The binder covers a patch near the C-terminus of the ribosomal processing cysteine protease Prp from Bacillota: one face of a helix, the loop that follows it and a short strand. Structures and binding changes alike come from a computer model and its score, not from experiment.

The target sequence: MIVARFFCREGRPRGFTVSGHAGYAEAGSDIVCAAATSAVQLVCNTITDVLCEEAQVTVEEDRVTLRLDGEECAAAQSLLEGLYLHLNILREQYPGHVKATKVENQ

The starting antibody Fv: VH: QVQLVQSGAEVKKPGSSVKVSCKASGGFFSSDSISWVRQAPGQGLEWMGGIILIGSIINYAQKFQGRVTITADESTSTAYMELSSLRSEDTAVYYCARIDLRYVDYGLEVWGKGTTVTVSS VL: QSVLTQPPSVSAAPGQKVTISCSGSSSNIGRNDVSWYQQLPGTAPKLLIYDDSKRPSGIPDRFSGSKSGTSATLGITGLQTGDEADYYCGTLDSNGPGRRVFGGGTKLTVL

Structure prediction before any mutation:
Amino acid sequence: MIVARFFCREGRPRGFTVSGHAGYAEAGSDIVCAAATSAVQLVCNTITDVLCEEAQVTVEEDRVTLRLDGEECAAAQSLLEGLYLHLNILREQYPGHVKATKVENQ
Amino acid sequence: QVQLVQSGAEVKKPGSSVKVSCKASGGFFSSDSISWVRQAPGQGLEWMGGIILIGSIINYAQKFQGRVTITADESTSTAYMELSSLRSEDTAVYYCARIDLRYVDYGLEVWGKGTTVTVSS
Amino acid sequence: QSVLTQPPSVSAAPGQKVTISCSGSSSNIGRNDVSWYQQLPGTAPKLLIYDDSKRPSGIPDRFSGSKSGTSATLGITGLQTGDEADYYCGTLDSNGPGRRVFGGGTKLTVL
């Protein structure tokens, strides 16, 4: 299962972790993993390389973490909300393979 | 207050079709998922299918595949479920229910009041 | 047969507590969050619990939910006569796209 956790302050997302494997099909043929990974890459690249926002991106073996470091940015927050929505659509379409949650920090 | 307003009760003959409507009083969001659930007299809840409005992604329960058609009209904020080749076993209350996928929950949060469909000769 | 198994009925006195079980499998409860619905006589179902244990706004904290493995439990404390209803568990099922499954329902009687 792919597990996404969105770190929020006052209901507004400030970052996320996405980890695990969908387990929908074999590695290299798992369309659910591919869809989730592509969406995460899009959001990370847009925040860092298109918006040029201050963000820490950590890529590990089966985990990607993004944290916004700077002031609140409406465009970055909208991208994080869009990723959250996208992962919920994947969860509904492929039950038991994707889960996304919001967690309040501080 | 968001409400789902369903079409009125129907009496049908076997072999005919029924089309039930479900209108959102506050309009639909593209992030809405609309499910159709039926309940035969004295029986439990049975999921028939649903639609995710963004991208018009439609899923049918295997039991109803080939007999059910789910559509939506965003201009009127109305979803439809059509069940064909009706049998007496299709006598039930038909509910529509909504989830807003922006708010992470797999609970059917908002329900219509139901549409009674009676199939008799 | 319902995919999720619930006891057909439970009963308790006013002010008491009751639990309603829901048994499933690794393809549903084991991988997906559980919701609970209250259906009062002659009405549409109403969401009581989502995401295993969370309450929608307006649902009192005497309603609780939990999950362990492939089983879920609805707890109701301080029973009132207005709690007489049918109760259904529901969840997504990984055996089909968008597939939702329900328990057969449990009739609660407050005696």
């Amino acid at each position: 299962m792919i597990v996404a956790r969105f770190f929020c302050r006052e209901g507004r997302p400030r970052g996320f972790t996405v980890s695990g494997h969908a387990g929908y099909a074999e590695a290299g043929s798992d369309i659910v993993c591919a869809a989730a990974t592509s969406a995460v890459q899009l959001v990370c690249n847009t925040i860092t390389d298109v918006l040029c926002e201050e963000a820490q991106v950590t890529v590990e073996e089966d985990r990607v973490t993004l944290r916004l470091d700077g002031e609140e940015c409406a465009a970055a927050q909208s991208l994080l909300e869009g990723l959250y929505l996208h992962l919920n659509i994947l969860r509904e379409q492929y039950p038991g393979h994707v889960k996304a949650t919001k967690v309040e920090n501080q | 207050q968001v409400q789902l307003v369903q079409s009125g009760a129907e009496v049908k003959k076997p072999g005919s079709s029924v089309k039930v409507s479900c209108k959102a009083s506050g309009g639909f969001f593209s992030s809405d998922s609309i499910s159709w659930v039926r309940q035969a007299p004295g029986q439990g809840l049975e999921w028939m299918g649903g639609i995710i409005l963004i991208g018009s992604i439609i899923n049918y329960a295997q039991k109803f595949q080939g007999r059910v058609t789910i559509t939506a009209d965003e201009s009127t904020s109305t979803a439809y479920m059509e069940l064909s080749s009706l049998r007496s076993e299709d006598t039930a209350v038909y509910y529509c229910a909504r989830i807003d996928l922006r708010y992470v929950d797999y609970g059917l949060e908002v329900w219509g009041k139901g549409t009674t469909v009676t199939v008799s000769s | 047969q319902s995919v999720l198994t619930q006891p057909p009925s439970v009963s308790a006195a006013p002010g008491q507590k009751v639990t309603i079980s829901c048994s499933g499998s690794s393809s549903n409860i084991g991988r997906n969050d559980v919701s609970w619905y209250q259906q009062l006589p002659g009405t549409a179902p109403k969401l009581l619990i989502y995401d295993d244990s969370k309450r929608p706004s307006g649902i009192p904290d005497r309603f609780s939910g939990s999950k362990s493995g492939t089983s879920a439990t609805l707890g109701i404390t301080g029973l009132q006569t207005g709690d007489e209803a049918d109760y259904y568990c529901g969840t997504l099922d990984s055996n089909g796209p968008g597939r939702r499954v329900f328990g057969g329902g449990t009739k609660l009687t407050v005696l």

H: and L: mark the binder's heavy and light chains, each numbered sequentially, and unprefixed residues belong to the target. Initially the heavy chain lies along the helix, from Leu85 to Gln93, while the light chain meets Arg91, Glu92, Pro95, Gly96 and Lys99. Each mutant is built on and compared with the working design, the best so far, and its replacements are kept only if it is superior.

What happens with H:S31G and L:G98S, given that H:Ser31 rests against Leu85 and L:Gly98 shares a backbone hydrogen bond with Glu92? Predicted affinity decreases. Both contacts fade, and new hydrogen bonds from L:Ser94 and L:Arg99 to the target backbone apparently fail to compensate.

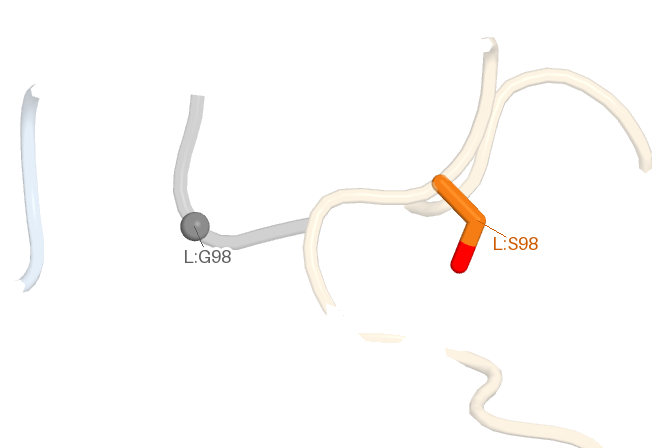
L:G98S, with the old binder overlaid on the new pose, the old side chain gray and the new orange; target residues, blue in close-ups, are too distant to appear. These views use one predicted model apiece and draw its polar contacts as dashes; the text goes by what most predictions agree on, which may be fewer bonds.

What if L:G98S is paired with L:G96Y, at a glycine that grazes Pro95? This mutant is inferior by the score. Neither new residue keeps a steady contact, so the lost backbone bond to Glu92 is again a plausible cost.

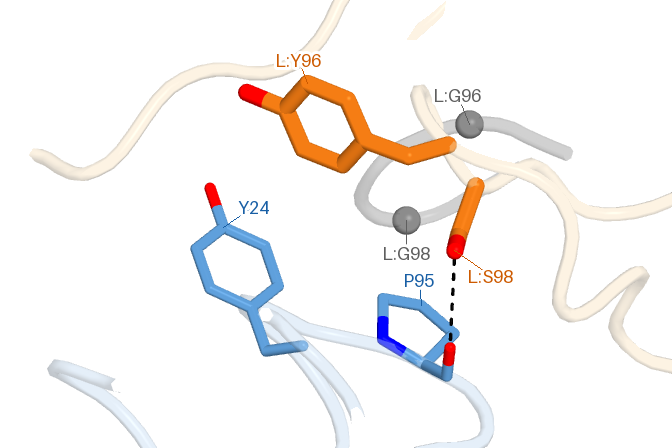
L:G98S and L:G96Y with Tyr24 and Pro95, the old binder overlaid on the new pose.

How do H:Y103E and H:V104D fare, where H:Tyr103 only brushes Tyr84 and H:Val104 brushes Tyr84, Asn88 and Arg91? Computed binding goes up, and both replacements enter the working design. H:Glu103 hydrogen-bonds to Tyr84 through its backbone, while H:Asp104 bonds to Tyr84 and the backbone of Lys102. Turning loose contacts into directed ones probably helps, though neither replacement can be credited alone.

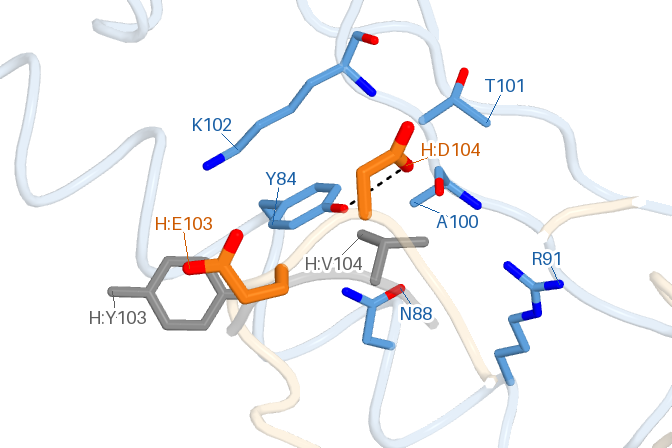
H:V104D and H:Y103E with Tyr84, Asn88, Arg91 and Lys102.

H:Ile57 lies against Gln93, H:Tyr106 bonds to Asn88 and leans on Arg91, and L:Gly96 grazes Pro95. What do H:I57G, H:Y106I and L:G96Y do? Predicted affinity decreases sharply. H:Ile106 finds no lasting partner, H:Gly57 hardly reaches Gln93, and L:Tyr96 adds little. Hydrogen bonds to Glu92 and Gln93 also vanish elsewhere, suggesting a looser hold along the helix.

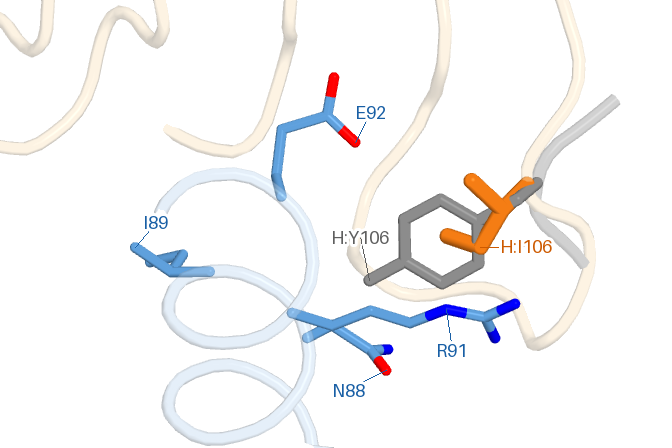
H:Y106I with Asn88, Ile89, Arg91 and Glu92.

And if that same tyrosine changes by H:Y106D, alongside H:L53V and H:I99R at positions lacking steady contact? The mutant is superior by the score and becomes the working design. H:Asp106 forms a salt bridge with Arg91 and H:Arg99 another with Glu92, while H:Val53 stays off the target. Matching these adjacent, opposite charges likely outweighs the hydrogen bonds given up.

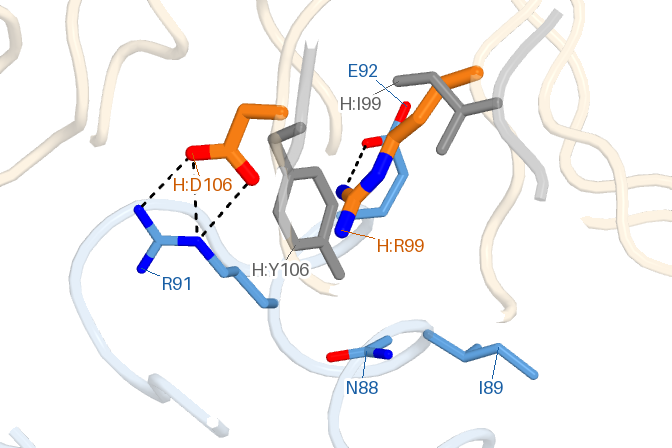
H:Y106D and H:I99R with Asn88, Ile89, Arg91 and Glu92.

What follows from H:R102Q and L:R100H, when H:Arg102 skims Tyr84, Leu85 and Asn88 and L:Arg100 pairs with Glu92? Computed binding goes down. H:Gln102 remains peripheral, but L:His100, shorter and mostly uncharged, loses the salt bridge, which seems the likelier cause.

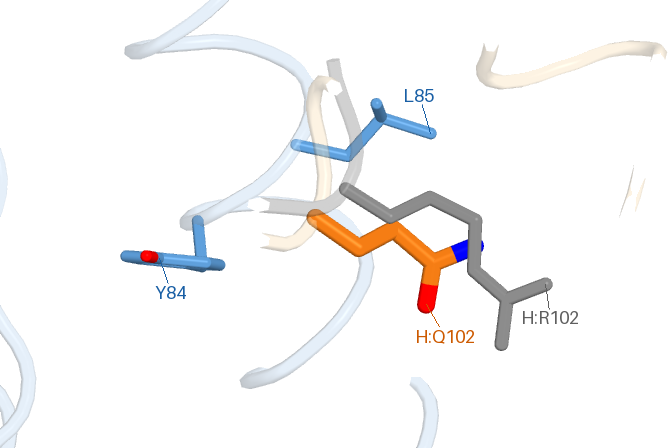
H:R102Q with Tyr84 and Leu85.

H:Ile52 spans Ile89, Glu92 and Gln93, H:Asn59 bonds to Gln93, and L:Arg99 grazes Pro95. Where do H:I52L, H:N59L and L:R99Q lead? Predicted affinity decreases. H:Leu52 no longer covers Gln93 and the H:Leu59 side chain cannot hydrogen-bond, while L:Gln99 changes little. A weaker grip on Gln93 may explain it.

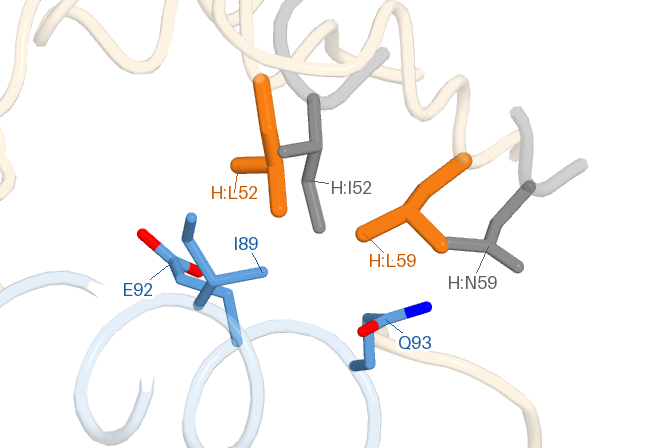
H:I52L and H:N59L with Ile89, Glu92 and Gln93.

What about H:I52S, H:R102Y and L:D33Q, which alter that isoleucine, the peripheral arginine and an aspartate bridging Arg91 and Lys99? The mutant is far inferior by the score. H:Ser52 bonds to Glu92 and H:Tyr102 engages Tyr84 and Leu85, but these gains presumably cannot repay the lost isoleucine packing and salt bridges.

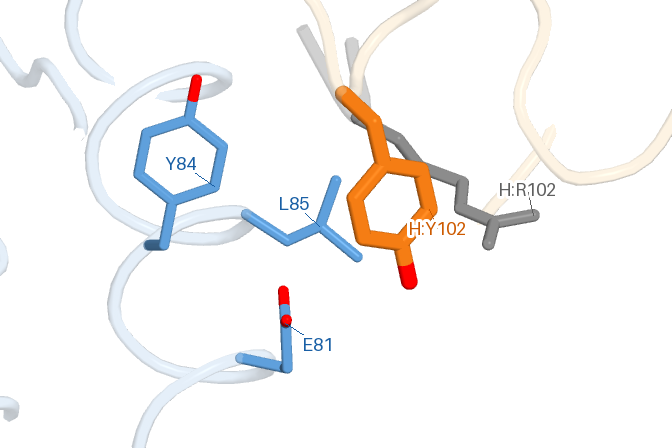
H:R102Y with Glu81, Tyr84 and Leu85.

H:Ser33 hydrogen-bonds to Glu92, whereas H:Arg102 skims the helix and L:Ser94 skims Pro95 and His97. How do H:S33T, H:R102Q and L:S94P turn out? Computed binding goes down steeply. All three new residues make only glancing contact, and the H:Asn59 bond to Gln93 disappears too. Threonine's extra methyl may displace its hydroxyl from Glu92, or proline may distort its loop.

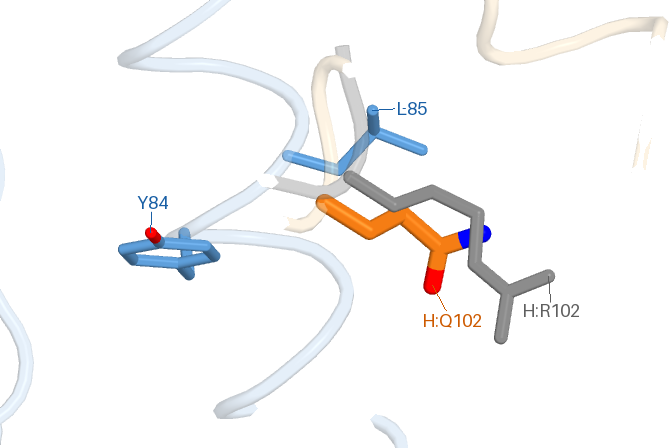
H:R102Q beside Tyr84 and Leu85.

What comes of L:N32I, L:D33W and L:S94N, where L:Asn32 bonds to the Gly96 backbone, L:Asp33 bridges Arg91 and Lys99, and L:Ser94 skims the loop? There is a large decrease in predicted affinity. L:Ile32 settles on Pro95 and L:Trp33 on Arg91, while L:Asn94 stays marginal. Nonpolar bulk appears a poor substitute for polar partners here.

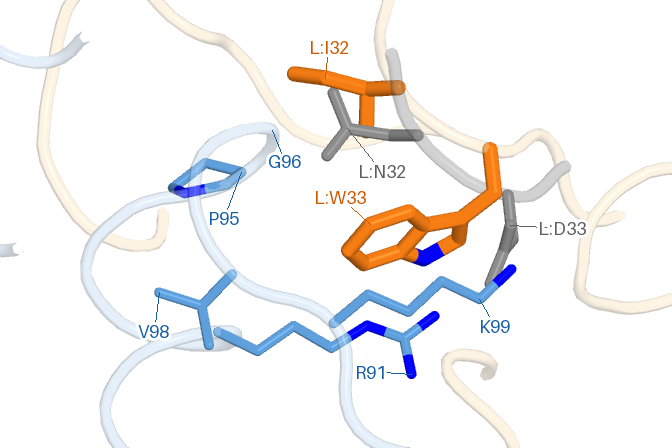
L:N32I and L:D33W with Arg91, Pro95, Gly96 and Lys99.

L:Arg31 rests on Gly96, L:Asp33 holds its salt bridges, and the L:Gly98 backbone now bonds to Gln93. What do L:R31S, L:D33E and L:G98F bring? This mutant is much inferior by the score. Yet L:Glu33 keeps the bridges and L:Phe98 the backbone bond. Reduced contact at Gly96 and Ile89 and the lost H:Asn59 bond may contribute, but no single cause stands out.

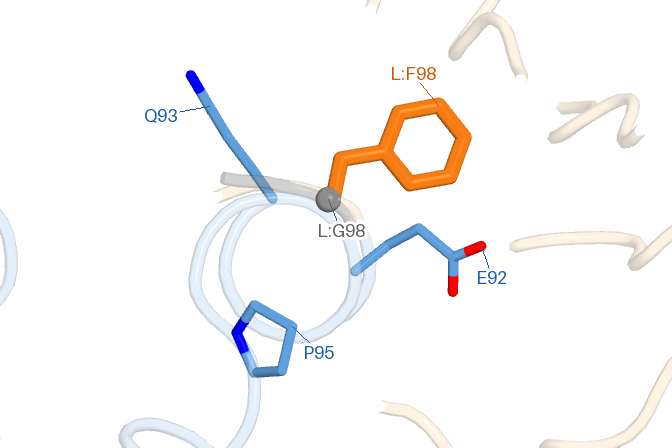
L:G98F with Glu92, Gln93 and Pro95.

What should we expect from L:S94V and L:P97A, when L:Ser94 lightly touches Pro95 and His97, and L:Pro97 lightly touches Gln93? Predicted affinity decreases greatly. The new residues are equally marginal, so local contacts do not explain it. H:Leu101 and H:Asp104 lose some packing, possibly through a shift in pose.

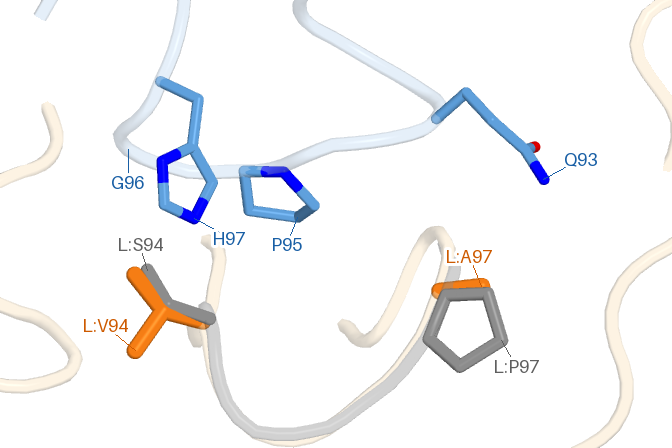
L:S94V and L:P97A with Gln93, Pro95, Gly96 and His97.

H:Asp104 bonds to Tyr84 and nestles against Ala100 and Thr101, while H:Ile52 spans the helix and H:Arg102 skims it. How do H:I52T, H:R102F and H:D104V compare? Computed binding goes far down. H:Val104 disengages and H:Thr52 retains only Ile89, probably costing more than H:Phe102 gains against Glu81 and Leu85.

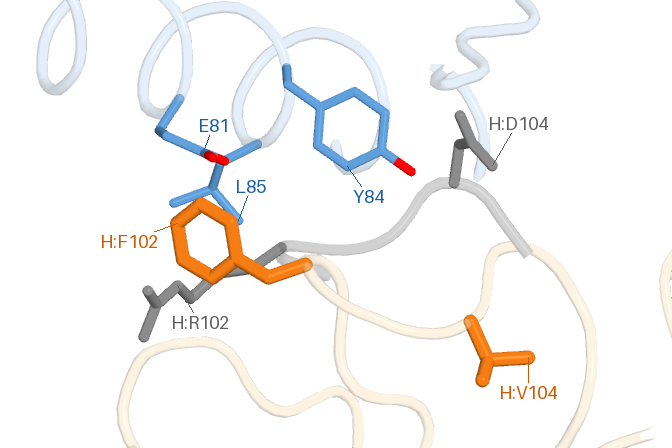
H:D104V and H:R102F with Glu81, Tyr84 and Leu85, the old binder overlaid on the new pose.

With L:Leu92 against Pro95, L:Pro97 near Gln93 and L:Arg100 paired with Glu92, what do L:L92K, L:P97Q and L:R100P do? By the score, the mutant is far inferior. L:Lys92 takes up a salt bridge to Glu92, but L:Gln97 and L:Pro100 lose touch and hydrogen bonds to Gln93 disappear. Relocating a proline may reshape the loop in ways the new bridge cannot offset.

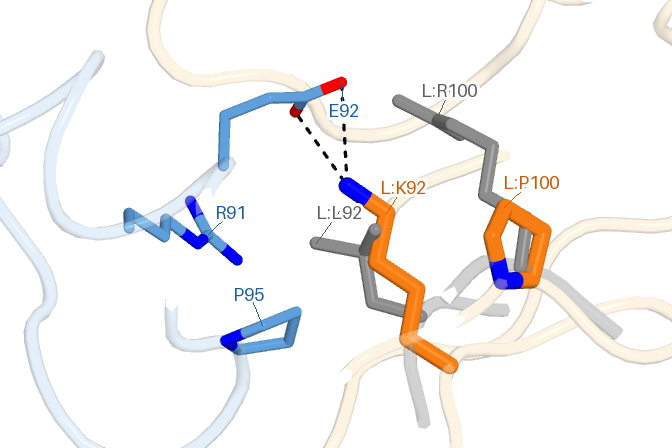
L:L92K and L:R100P with Arg91, Glu92 and Pro95.

What if H:I52N and H:D104F replace the isoleucine spanning the helix and the aspartate bonded to Tyr84? Predicted affinity decreases markedly. H:Asn52 bonds to Glu92 and H:Phe104 packs broadly across helix and strand. However, the isoleucine's packing and the aspartate's side-chain bond are gone, so the kind of contact seems to matter more than its extent.

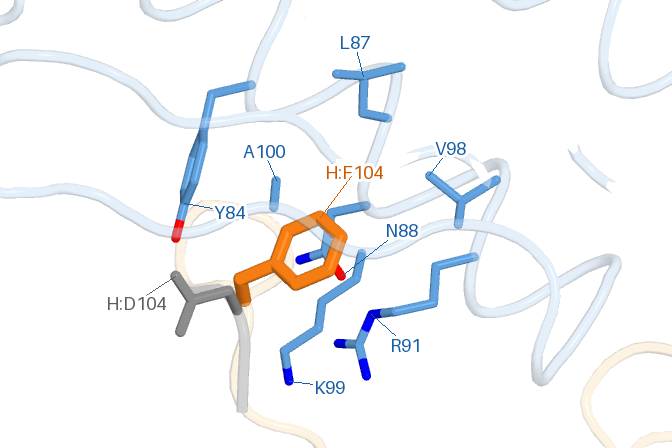
H:D104F with Tyr84, Leu87, Asn88, Arg91, Lys99 and Ala100.

H:Ile57 touches Gln93, L:Asp51 pairs with Lys99, and L:Leu92 covers Pro95. What is the effect of H:I57V, L:D51T and L:L92D? Computed binding goes down. L:Thr51 loses the salt bridge, H:Val57 scarcely reaches Gln93, and L:Asp92 sets a charge against nonpolar Pro95. Any of these could contribute.

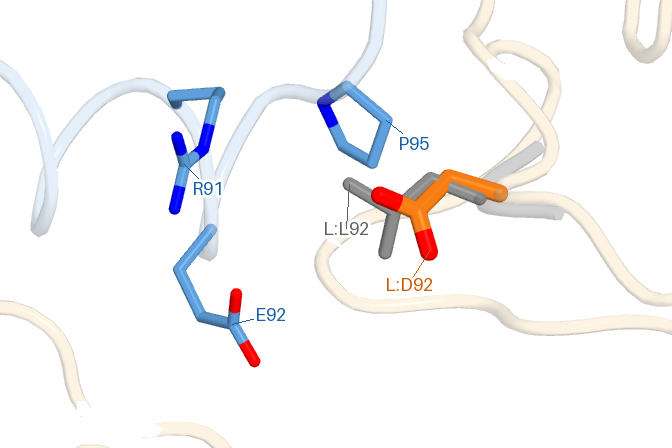
L:L92D with Arg91, Glu92 and Pro95.

How do H:L101K and H:D104E fare, given that H:Leu101 covers Ile89 and Glu92, its backbone bonded to Asn88, and H:Asp104 holds Tyr84? The mutant is inferior by a wide margin in the score. H:Lys101 bridges to Glu92 but approaches positive Arg91, and H:Arg99 loses its own bridge. H:Glu104 still bonds to Tyr84 but packs less. Crowded positive charge and an overlong acid are plausible causes.

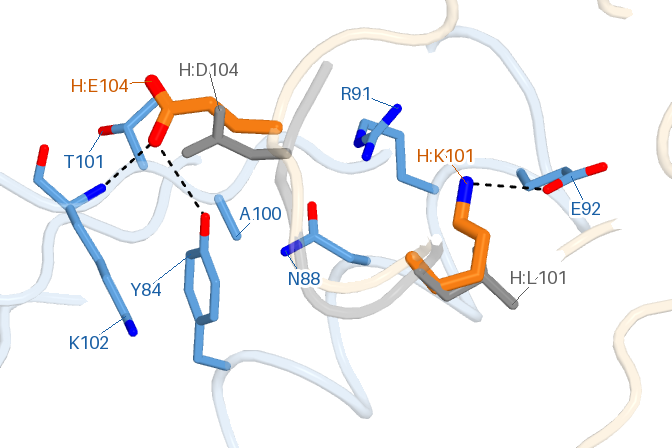
H:D104E and H:L101K with Tyr84, Asn88, Arg91, Glu92 and Thr101.

The best design overall, far superior to the start by the score and confidently modelled at the interface, carries H:L53V, H:I99R, H:Y103E, H:V104D and H:Y106D: VH: QVQLVQSGAEVKKPGSSVKVSCKASGGFFSSDSISWVRQAPGQGLEWMGGIIVIGSIINYAQKFQGRVTITADESTSTAYMELSSLRSEDTAVYYCARRDLREDDDGLEVWGKGTTVTVSS VL: QSVLTQPPSVSAAPGQKVTISCSGSSSNIGRNDVSWYQQLPGTAPKLLIYDDSKRPSGIPDRFSGSKSGTSATLGITGLQTGDEADYYCGTLDSNGPGRRVFGGGTKLTVL

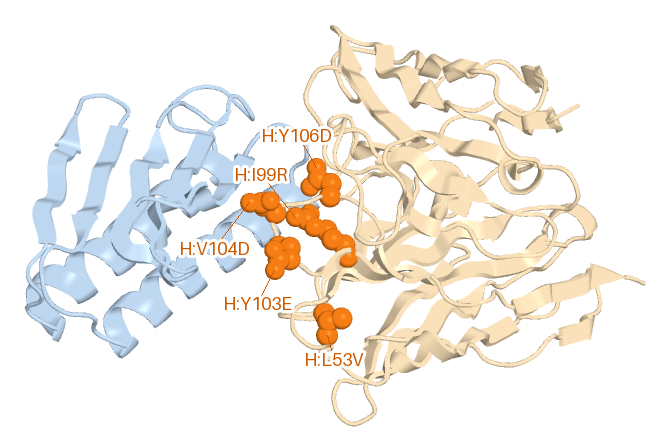
The final complex, with the target pale blue, the binder pale orange and side chains that differ from the start as orange spheres.

What, then, does this target want? The predictions favor matched charges: arginines at H:99 and L:100 for Glu92, and aspartates at H:106 for Arg91, L:51 for Lys99 and L:33 for both. They favor compact hydrogen-bonding side chains, with H:Asp104 at Tyr84, H:Ser33 at Glu92, H:Asn59 at Gln93 and L:Asn32 at Gly96. Aliphatic packing completes the interface, from H:Ile52, H:Ile54, H:Ile57 and H:Leu101 on the helix and L:Leu92 on Pro95.

Because the replacements come in groups, each individual preference is an inference. Still, the predictions argue against small polar residues at H:52, hydrophobic or longer ones at H:104 and L:33, extra positive charge near Arg91, and remodelling the light-chain loop around L:Ser94, L:Pro97 and L:Gly98, even where it hardly touches the target.